# Tuning a minibinder against the endoribonuclease YbeY

The target is YbeY, an endoribonuclease from a Rhodospirillaceae bacterium. The binding site spans several strands, a neighbouring helical surface and nearby loops.

Target sequence: MSTKVETFVQIKDSRWLTALPGVEGLCQQAAAAAWHATLSEEDTYEATIVLADDNFIAQLNHDFRQQNKPTNVLSFPTDEAARLVPEGVKETPSLGDVVIAFETTQSEAPDDLADHLGHLVVHGCLHLLGYDHEADGEAANMETLEIKILAGLGITDPYLEITNN

Starting binder, 82 residues: MDEEVERLIDEIIEEAEERSKRPSRARGPIIDLLEFFRRLKGKSAEEQREILLENLEEFIEQFKDHPVIAAYLKMLLKKLRQ

Backbone model:
């Protein structure tokens, strides 16, 4: 039995396809793993993964975060899941949008783009569900869940590696 | 009228077409946006500029809770004001 979340993938920059020809399937598999770990079989939602560029995400960052910098991922949850659907209206509530920037994502993982993207999709999906890693205790809980989901996808723990920065 | 304005118009149409296929709450306003931009494509570049400058701020307010559509609309307005 699979969770009934329909995950749409919108590719706004063709470099995603050039770098990762299977990128749509990768995003859908990563999102499905996140939904499976967190939602019940009876939950029916939709969600959108937007594969964009740094310029697009900078516009979003400016409008909603008051920052004019590119970032790798932003999540925009919606309150549609909490609202009553009127009788006779055919509506699938949206969990929201996850927006991911190509250039920043590629620069962070030049040799492992597919795994890094899988991580960002899982990360963004958990944010749509209200998980947060800004507070110390809550960060450990979200990261522990991420590691578990990513392990099921065959992706190594992104928080384990110590890079020489 | 330049290539970036035409590209943004095309991207708005593509985004609205994709989103209009879904049974979401925003579907009605998205269909209205799609029809507006489709009619716009039939006009001269000068007419497009005038119509967009008169209407984009209202659309941006209407889509304030749809960040992806709002971002495209804001990028278009910014480009037109250059």
């Amino acid at each position: 039995m699979s969770t009934k979340v329909e995950t749409f993938v919108q590719i706004k920059d063709s470099r995603w396809l050039t770098a990762l020809p299977g990128v749509e399937g990768l995003c859908q598999q990563a999102a499905a793993a996140a939904w499976h770990a967190t939602l019940s079989e009876e939950d029916t939602y939709e969600a959108t993964i937007v594969l964009a560029d740094d310029n697009f995400i900078a516009q979003l960052n400016h409008d909603f975060r008051q920052q004019n910098k590119p970032t790798n991922v932003l999540s925009f949850p919606t309150d549609e899941a909490a609202r009553l659907v009127p009788e006779g209206v055919k509506e699938t509530p949206s969990l929201g949008d996850v927006v991911i920037a190509f250039e920043t994502t590629q620069s962070e993982a030049p040799d492992d783009l597919a795994d890094h993207l899988g991580h960002l999709v899982v990360h963004g999906c958990l944010h749509l569900l209200g998980y947060d890693h800004e507070a110390d205790g809550e960060a450990a809980n979200m990261e522990t869940l991420e590691i578990k989901i990513l392990a099921g996808l065959g992706i190594t723990d992104p928080y384990l590696e110590i890079t020489n920065n | 009228m330049d290539e970036e304005v035409e590209r943004l118009i095309d991207e708005i149409i593509e985004e609205a077409e994709e989103r209009s296929k879904r049974p979401s709450r925003a579907r009605g306003p998205i269909i209205d946006l799609l029809e507006f931009f489709r009619r716009l494509k039939g006009k001269s570049a000068e007419e497009q500029r005038e119509i967009l400058l008169e209407n984009l701020e209202e659309f941006i307010e209407q889509f304030k809770d749809h960040p992806v559509i709002a971002a495209y609309l804001k990028m278009l307005l910014k480009k037109l004001r250059q």

All structures and effects on binding here come from computer predictions, not measurements.

At the start, the binder's helix 1 and the following loop lie against the target's strands and loops, while its helix 4 meets target F56, Q59, L60, D63, F64 and F76. Each round makes swaps in the best design so far and is judged against it.

## Round 1: E15K, R25N, Y72F

Problem: What follows from E15K in helix 1, R25N in the loop and Y72F in helix 4?

Solution: The set is predicted to be strongly deleterious and is dropped. No reliable pose emerges. Binder E15 had hydrogen-bonded to target Q10 and formed a salt bridge with target K12, which lysine might repel. But binder R25 also touched target E80 and R83, and binder Y72 touched target F56, so the cause is unresolved.

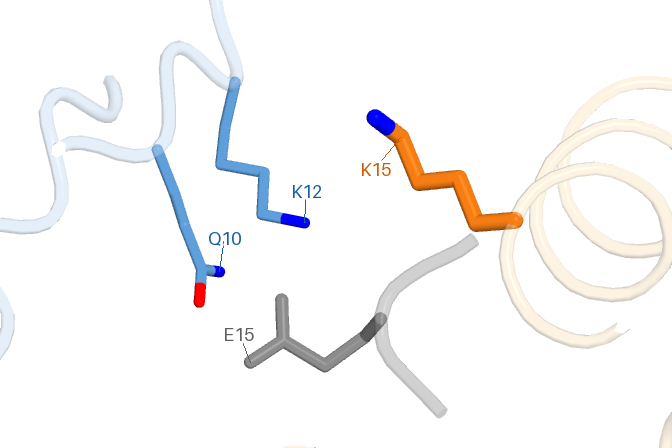
E15K near target Q10 and K12, with the variant laid onto the earlier pose (old side chain gray, new orange, target residues blue). The close-ups each come from a single predicted structure, whose polar contacts are dashed; the text goes by what most predictions agree on, which may be fewer bonds.

## Round 2: E18M, P23L, K79E

Problem: How do E18M in helix 1, P23L in the loop and K79E in helix 4 fare?

Solution: Together they are predicted to be beneficial, and all carry forward. Binder M18 rests on target Q10, which glutamate only grazed. Binder L23 keeps the backbone hydrogen bond to target T92 and adds contact with target K90 and E91. Position 79 makes no lasting contact either way. The added packing may outweigh two polar links lost from binder R19 and R22.

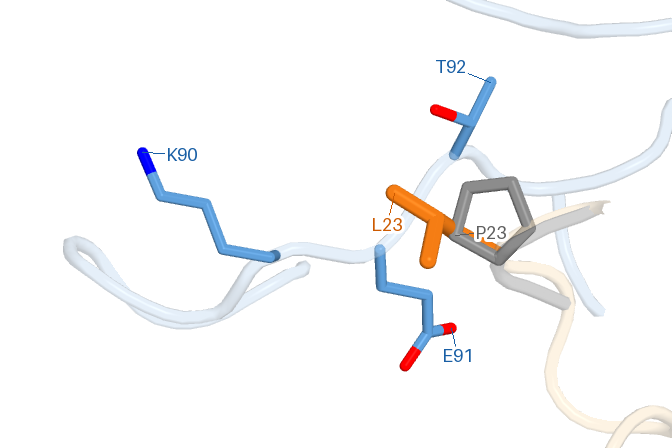
P23L beside target K90, E91 and T92.

## Round 3: E11Y, R19A, R25K

Problem: What happens with E11Y and R19A in helix 1, plus R25K in the loop?

Solution: A strongly deleterious effect is predicted, and the swaps are discarded. The binder has no dependable pose. Tyrosine and alanine cannot make the salt bridges from binder E11 to target K12 and from binder R19 to target D97, a plausible cause. R25K keeps its charge, at a position that lay against target E80 and R83.

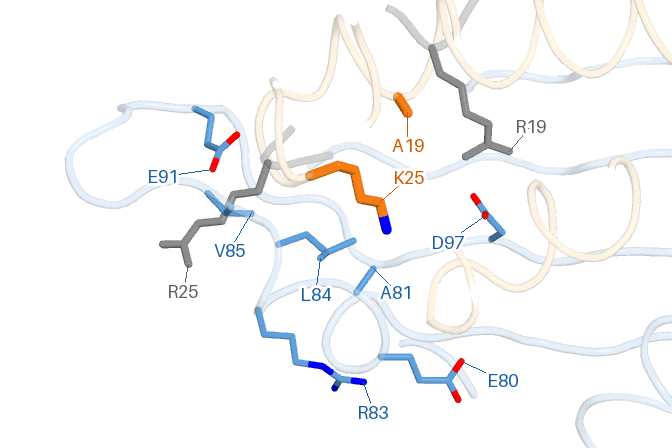
R25K and R19A, with target residues including E80, R83 and D97.

## Round 4: I30Y

Problem: What does I30Y in helix 2 do?

Solution: It is predicted to be beneficial and joins the best design so far. Neither side chain holds a steady contact with the target, and binder V68 and K74 even lose some packing. The contacts do not explain the gain.

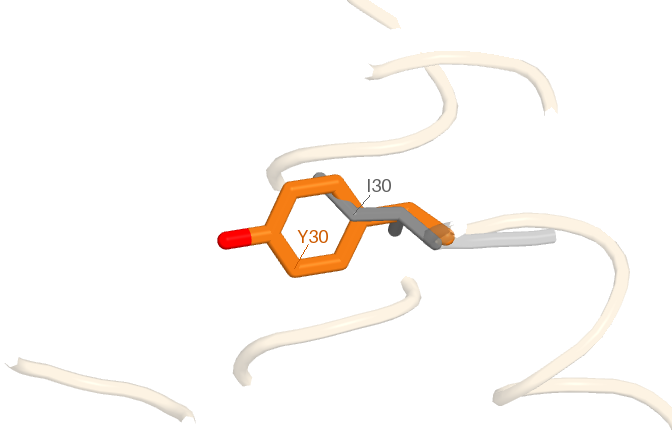
I30Y, with no target residue near enough to draw.

## Round 5: M75L

Problem: How does M75L in helix 4 compare?

Solution: The swap is predicted to be deleterious, so methionine stays. Both residues lie against target Q59, leaving no obvious explanation. Perhaps flexible, unbranched methionine fits this surface better than leucine.

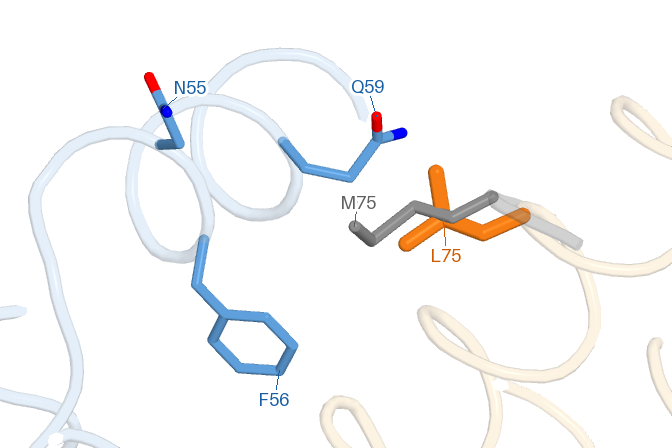
M75L near target N55, F56 and Q59.

## Round 6: R22M, V68W, K74N

Problem: What comes of R22M in the loop with V68W and K74N in helix 4?

Solution: These are predicted to be strongly deleterious and are not kept. Binder M22 touches target F8 and Q10 but lacks arginine's salt bridge to target E46 and hydrogen bonds to Q10 and T48. Binder W68 extends valine's contacts with target V50 and F56 to K12, L60 and V99, while N74 loses a faint touch on target D63. The pose shifts, possibly because tryptophan is too bulky or the arginine anchor is gone.

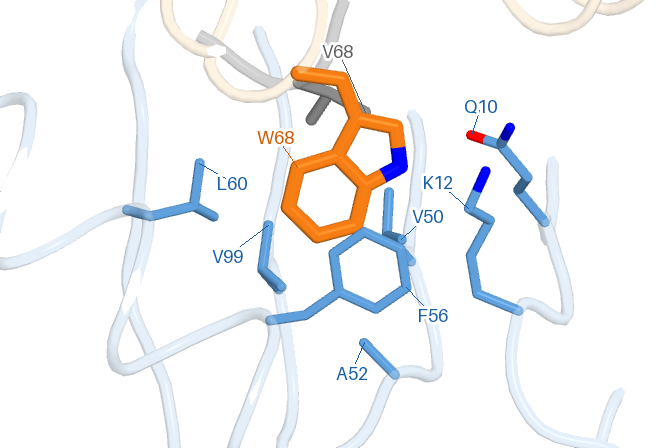
V68W among target residues including K12, V50, F56, L60 and V99.

## Round 7: R19V, A71G, Y72F

Problem: What is the effect of R19V in helix 1 with A71G and Y72F in helix 4?

Solution: The trio is predicted to be strongly deleterious and is set aside. No trustworthy pose is found. Binder R19 had met target T48 and D97, while binder A71 and Y72 rested on target F56. As in round 3, the R19 salt bridge is removed, though glycine could also loosen helix 4.

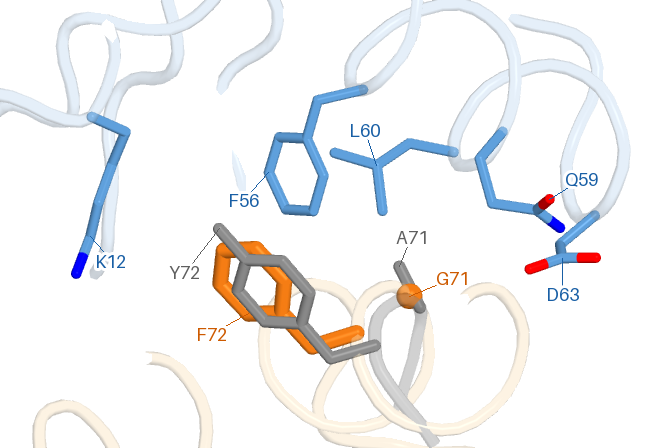
A71G and Y72F, with target K12, F56, Q59, L60 and D63.

## Round 8: E11S, A26S, Y72G

Problem: How does the design respond to E11S in helix 1, A26S in the loop and Y72G in helix 4?

Solution: The combination is predicted to be beneficial and becomes the best design so far. Binder S11 hydrogen-bonds to target K12, where glutamate no longer had a steady contact. Binder S26 turns a faint touch on target E80 into a hydrogen bond, and S24 gains one too. Binder G72 only brushes target F56. Losing the ring may let the binder settle differently, although binder E15 and R22 give up hydrogen bonds to target Q10.

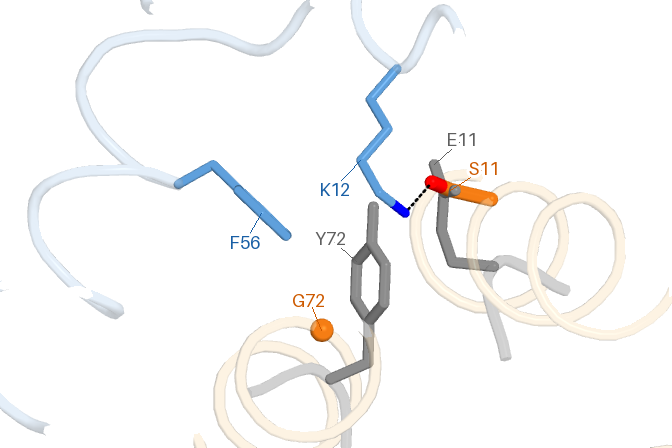
Y72G and E11S with target K12 and F56.

## Round 9: S11A, V68I, G72A

Problem: What results from S11A in helix 1 with V68I and G72A in helix 4?

Solution: The prediction is deleterious, and none is retained. Binder A11 has no hydroxyl to bond with target K12. Binder I68 meets the same target residues as valine (V50, F56, D97), and A72 still only skims F56. Binder A71 and K78 lose contacts with target Q59, so either the missing hydroxyl or the extra bulk could be responsible.

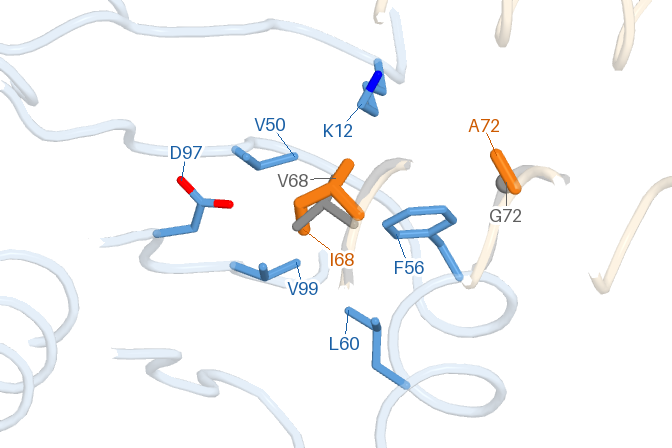
V68I and G72A, with target residues including V50, F56 and D97.

## Round 10: M18K, K74E, M75L

Problem: Where do M18K in helix 1 and K74E and M75L in helix 4 lead?

Solution: They are predicted to be strongly deleterious and are left behind. Binder K18 still contacts target Q10. Binder E74 replaces a salt bridge to target D63 with a nearby like charge, and L75 loses target N55. Repulsion probably adds to the cost that M75L showed alone.

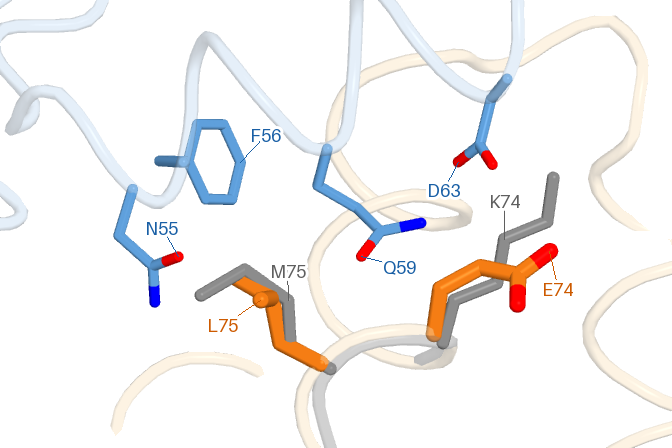
M75L and K74E facing target N55, F56, Q59 and D63.

## Round 11: K78L

Problem: What does K78L in helix 4 change?

Solution: It is predicted to be neutral, and lysine remains. Leucine hardly reaches target Q59, to which lysine hydrogen-bonded, so that bond appears dispensable.

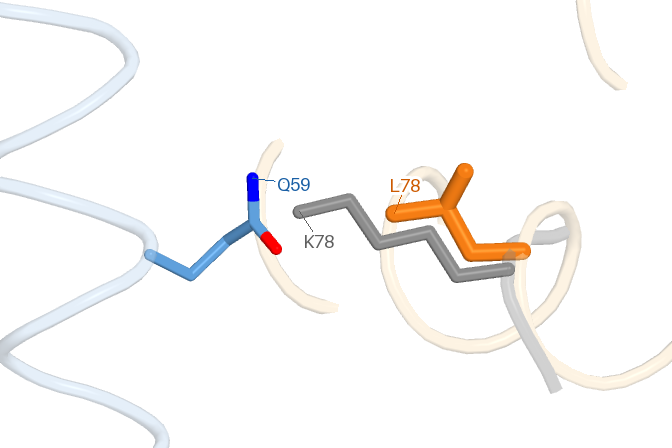
K78L next to target Q59.

## Round 12: G72Y

Problem: How does G72Y in helix 4 turn out?

Solution: Restoring tyrosine is predicted to be strongly deleterious, so glycine stays. The ring lies against target F56, but binder S11 loses its bond to target K12, and binder E15 and L23 lose packing on target Q10 and E91. Earlier designs accommodated tyrosine, yet here its bulk seems to disturb contacts elsewhere. This single swap supports a role for Y72G in round 8.

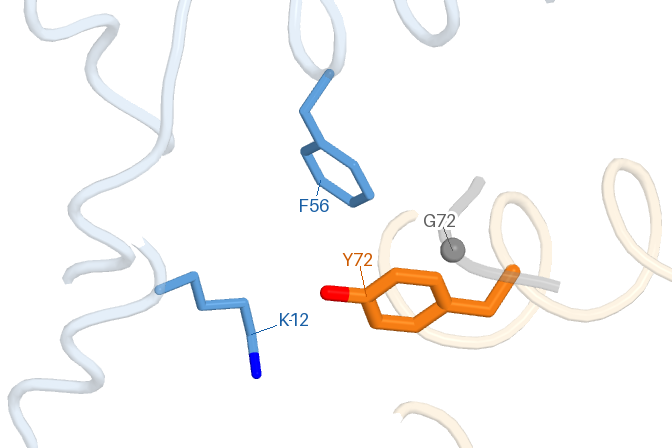
G72Y with target K12 and F56.

## Round 13: K74L

Problem: What is the result of K74L in helix 4?

Solution: A deleterious effect is predicted, and lysine is kept. Leucine touches target D63 and F64 but gives up the D63 salt bridge and the contact with target Q59. Nonpolar packing apparently cannot replace the charge pair.

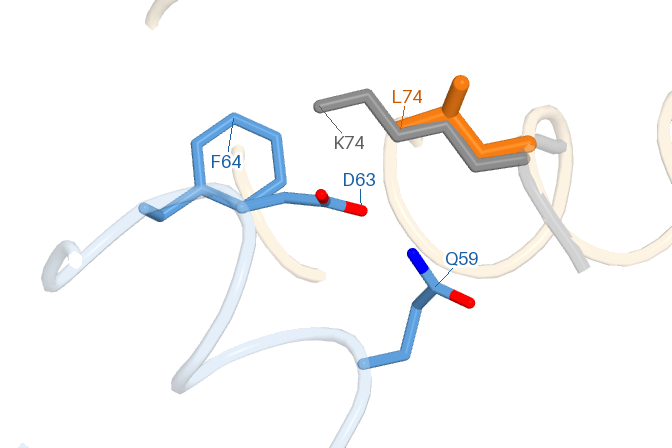
K74L near target Q59, D63 and F64.

## Round 14: S24N, K74T, K78N

Problem: How do S24N in the loop and K74T and K78N in helix 4 perform?

Solution: The group is predicted to be deleterious and is not adopted. Binder N24 loses the hydrogen bond to target E80, T74 keeps target Q59 but loses D63, and N78 only grazes Q59. Binder L23's backbone bond to target T92 also goes. Rounds 11 and 13 make position 74 a likelier contributor than 78.

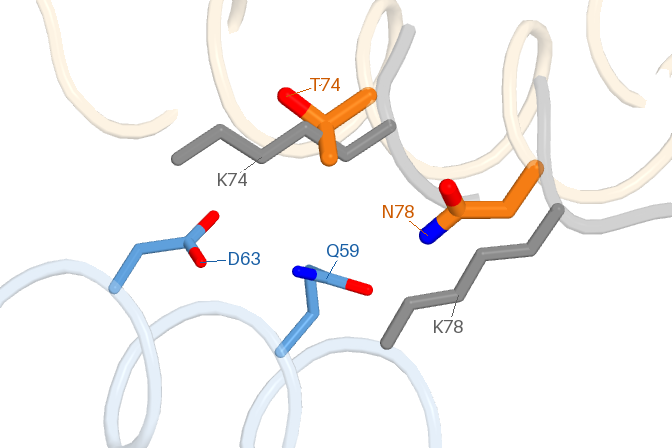
K74T and K78N with target Q59 and D63.

## Round 15: A71I

Problem: What effect does A71I in helix 4 have?

Solution: This swap is predicted to be neutral, so alanine stays. Isoleucine adds target D63 and F64 to alanine's contacts with F56, Q59 and L60. However, binder K74 loses packing on D63 and binder K78 its bond to Q59, which may cancel the gain.

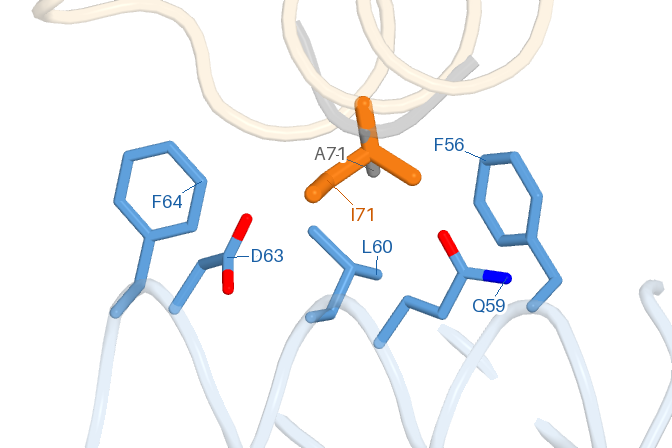
A71I among target F56, Q59, L60, D63 and F64.

## Round 16: E15R, R25I, K64R

Problem: What do E15R in helix 1 and the loop swaps R25I and K64R bring?

Solution: Their net effect is predicted to be neutral, and they are not carried forward. Binder R15 trades a salt bridge with target K12 for one with D97, which binder R19 loses. Binder I25 drops the salt bridge to target E91, but escapes target R83's like charge, meets P86 and V89, and gains a backbone bond to E91. Binder R64, like lysine, scarcely touches target F64. Gains and losses seem to balance.

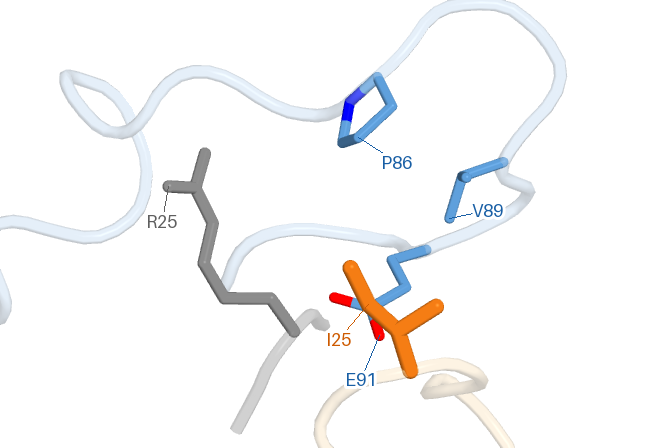
R25I near target P86, V89 and E91, with the old binder laid onto the new pose.

## Round 17: E15D, M18L, P67G

Problem: What happens on making E15D and M18L in helix 1 with P67G in helix 4?

Solution: The swaps are predicted to be strongly deleterious and are dropped. Binder D15 keeps the salt bridge to target K12, and both D15 and L18 still contact target Q10. Binder G67 loses proline's packing on target F64 and F76, and binder V68 leaves target V50. That loss of nonpolar contact is a likely cause, though untested alone.

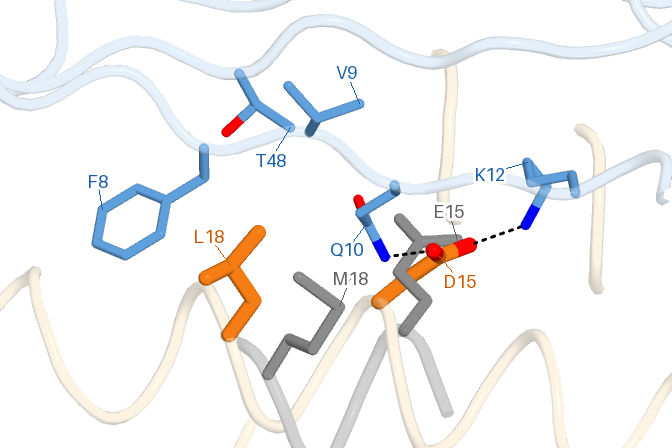
E15D and M18L with target F8, V9, Q10, K12 and T48.

## The resulting design

The overall best comes from round 8 and carries E11S, E18M, P23L, A26S, I30Y, Y72G and K79E. It is predicted to be far better than the start, with a confidently modelled interface.

Final sequence: MDEEVERLIDSIIEEAEMRSKRLSRSRGPYIDLLEFFRRLKGKSAEEQREILLENLEEFIEQFKDHPVIAAGLKMLLKELRQ

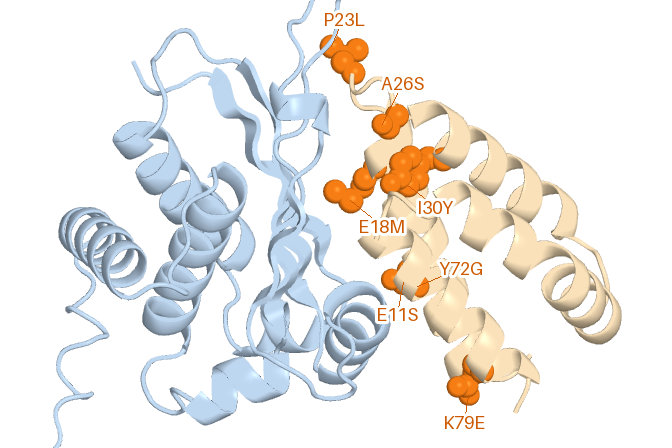
The final complex, with the target pale blue, the binder pale orange and side chains that differ from the start as orange spheres.

## What this target wants

On helix 4, the predictions favor compact nonpolar residues, P67, V68 and A71, against target V50, F56, L60, F64 and F76. Single swaps give the clearest support to glycine over tyrosine at binder 72, lysine at 74 opposite target D63, and methionine over leucine at 75. Binder positions 71 and 78 tolerate isoleucine and leucine, respectively, and Y30 is favored for unclear reasons.

Along helix 1 and the loop, the evidence comes from combined swaps. The predictions favor binder S11 and E15 facing target K12, M18 on target Q10, R19 paired with target D97, and R22 at target F8, E46 and T48. They also favor binder L23 along target K90 to T92, and serines at 24 and 26 bonding to target E80.

The predictions argue against bulk at binder 72, removing or reversing the positive charge at 74 and, less certainly, losing R19, R22 or P67. Extra contact from a larger side chain is not enough when it costs interactions elsewhere.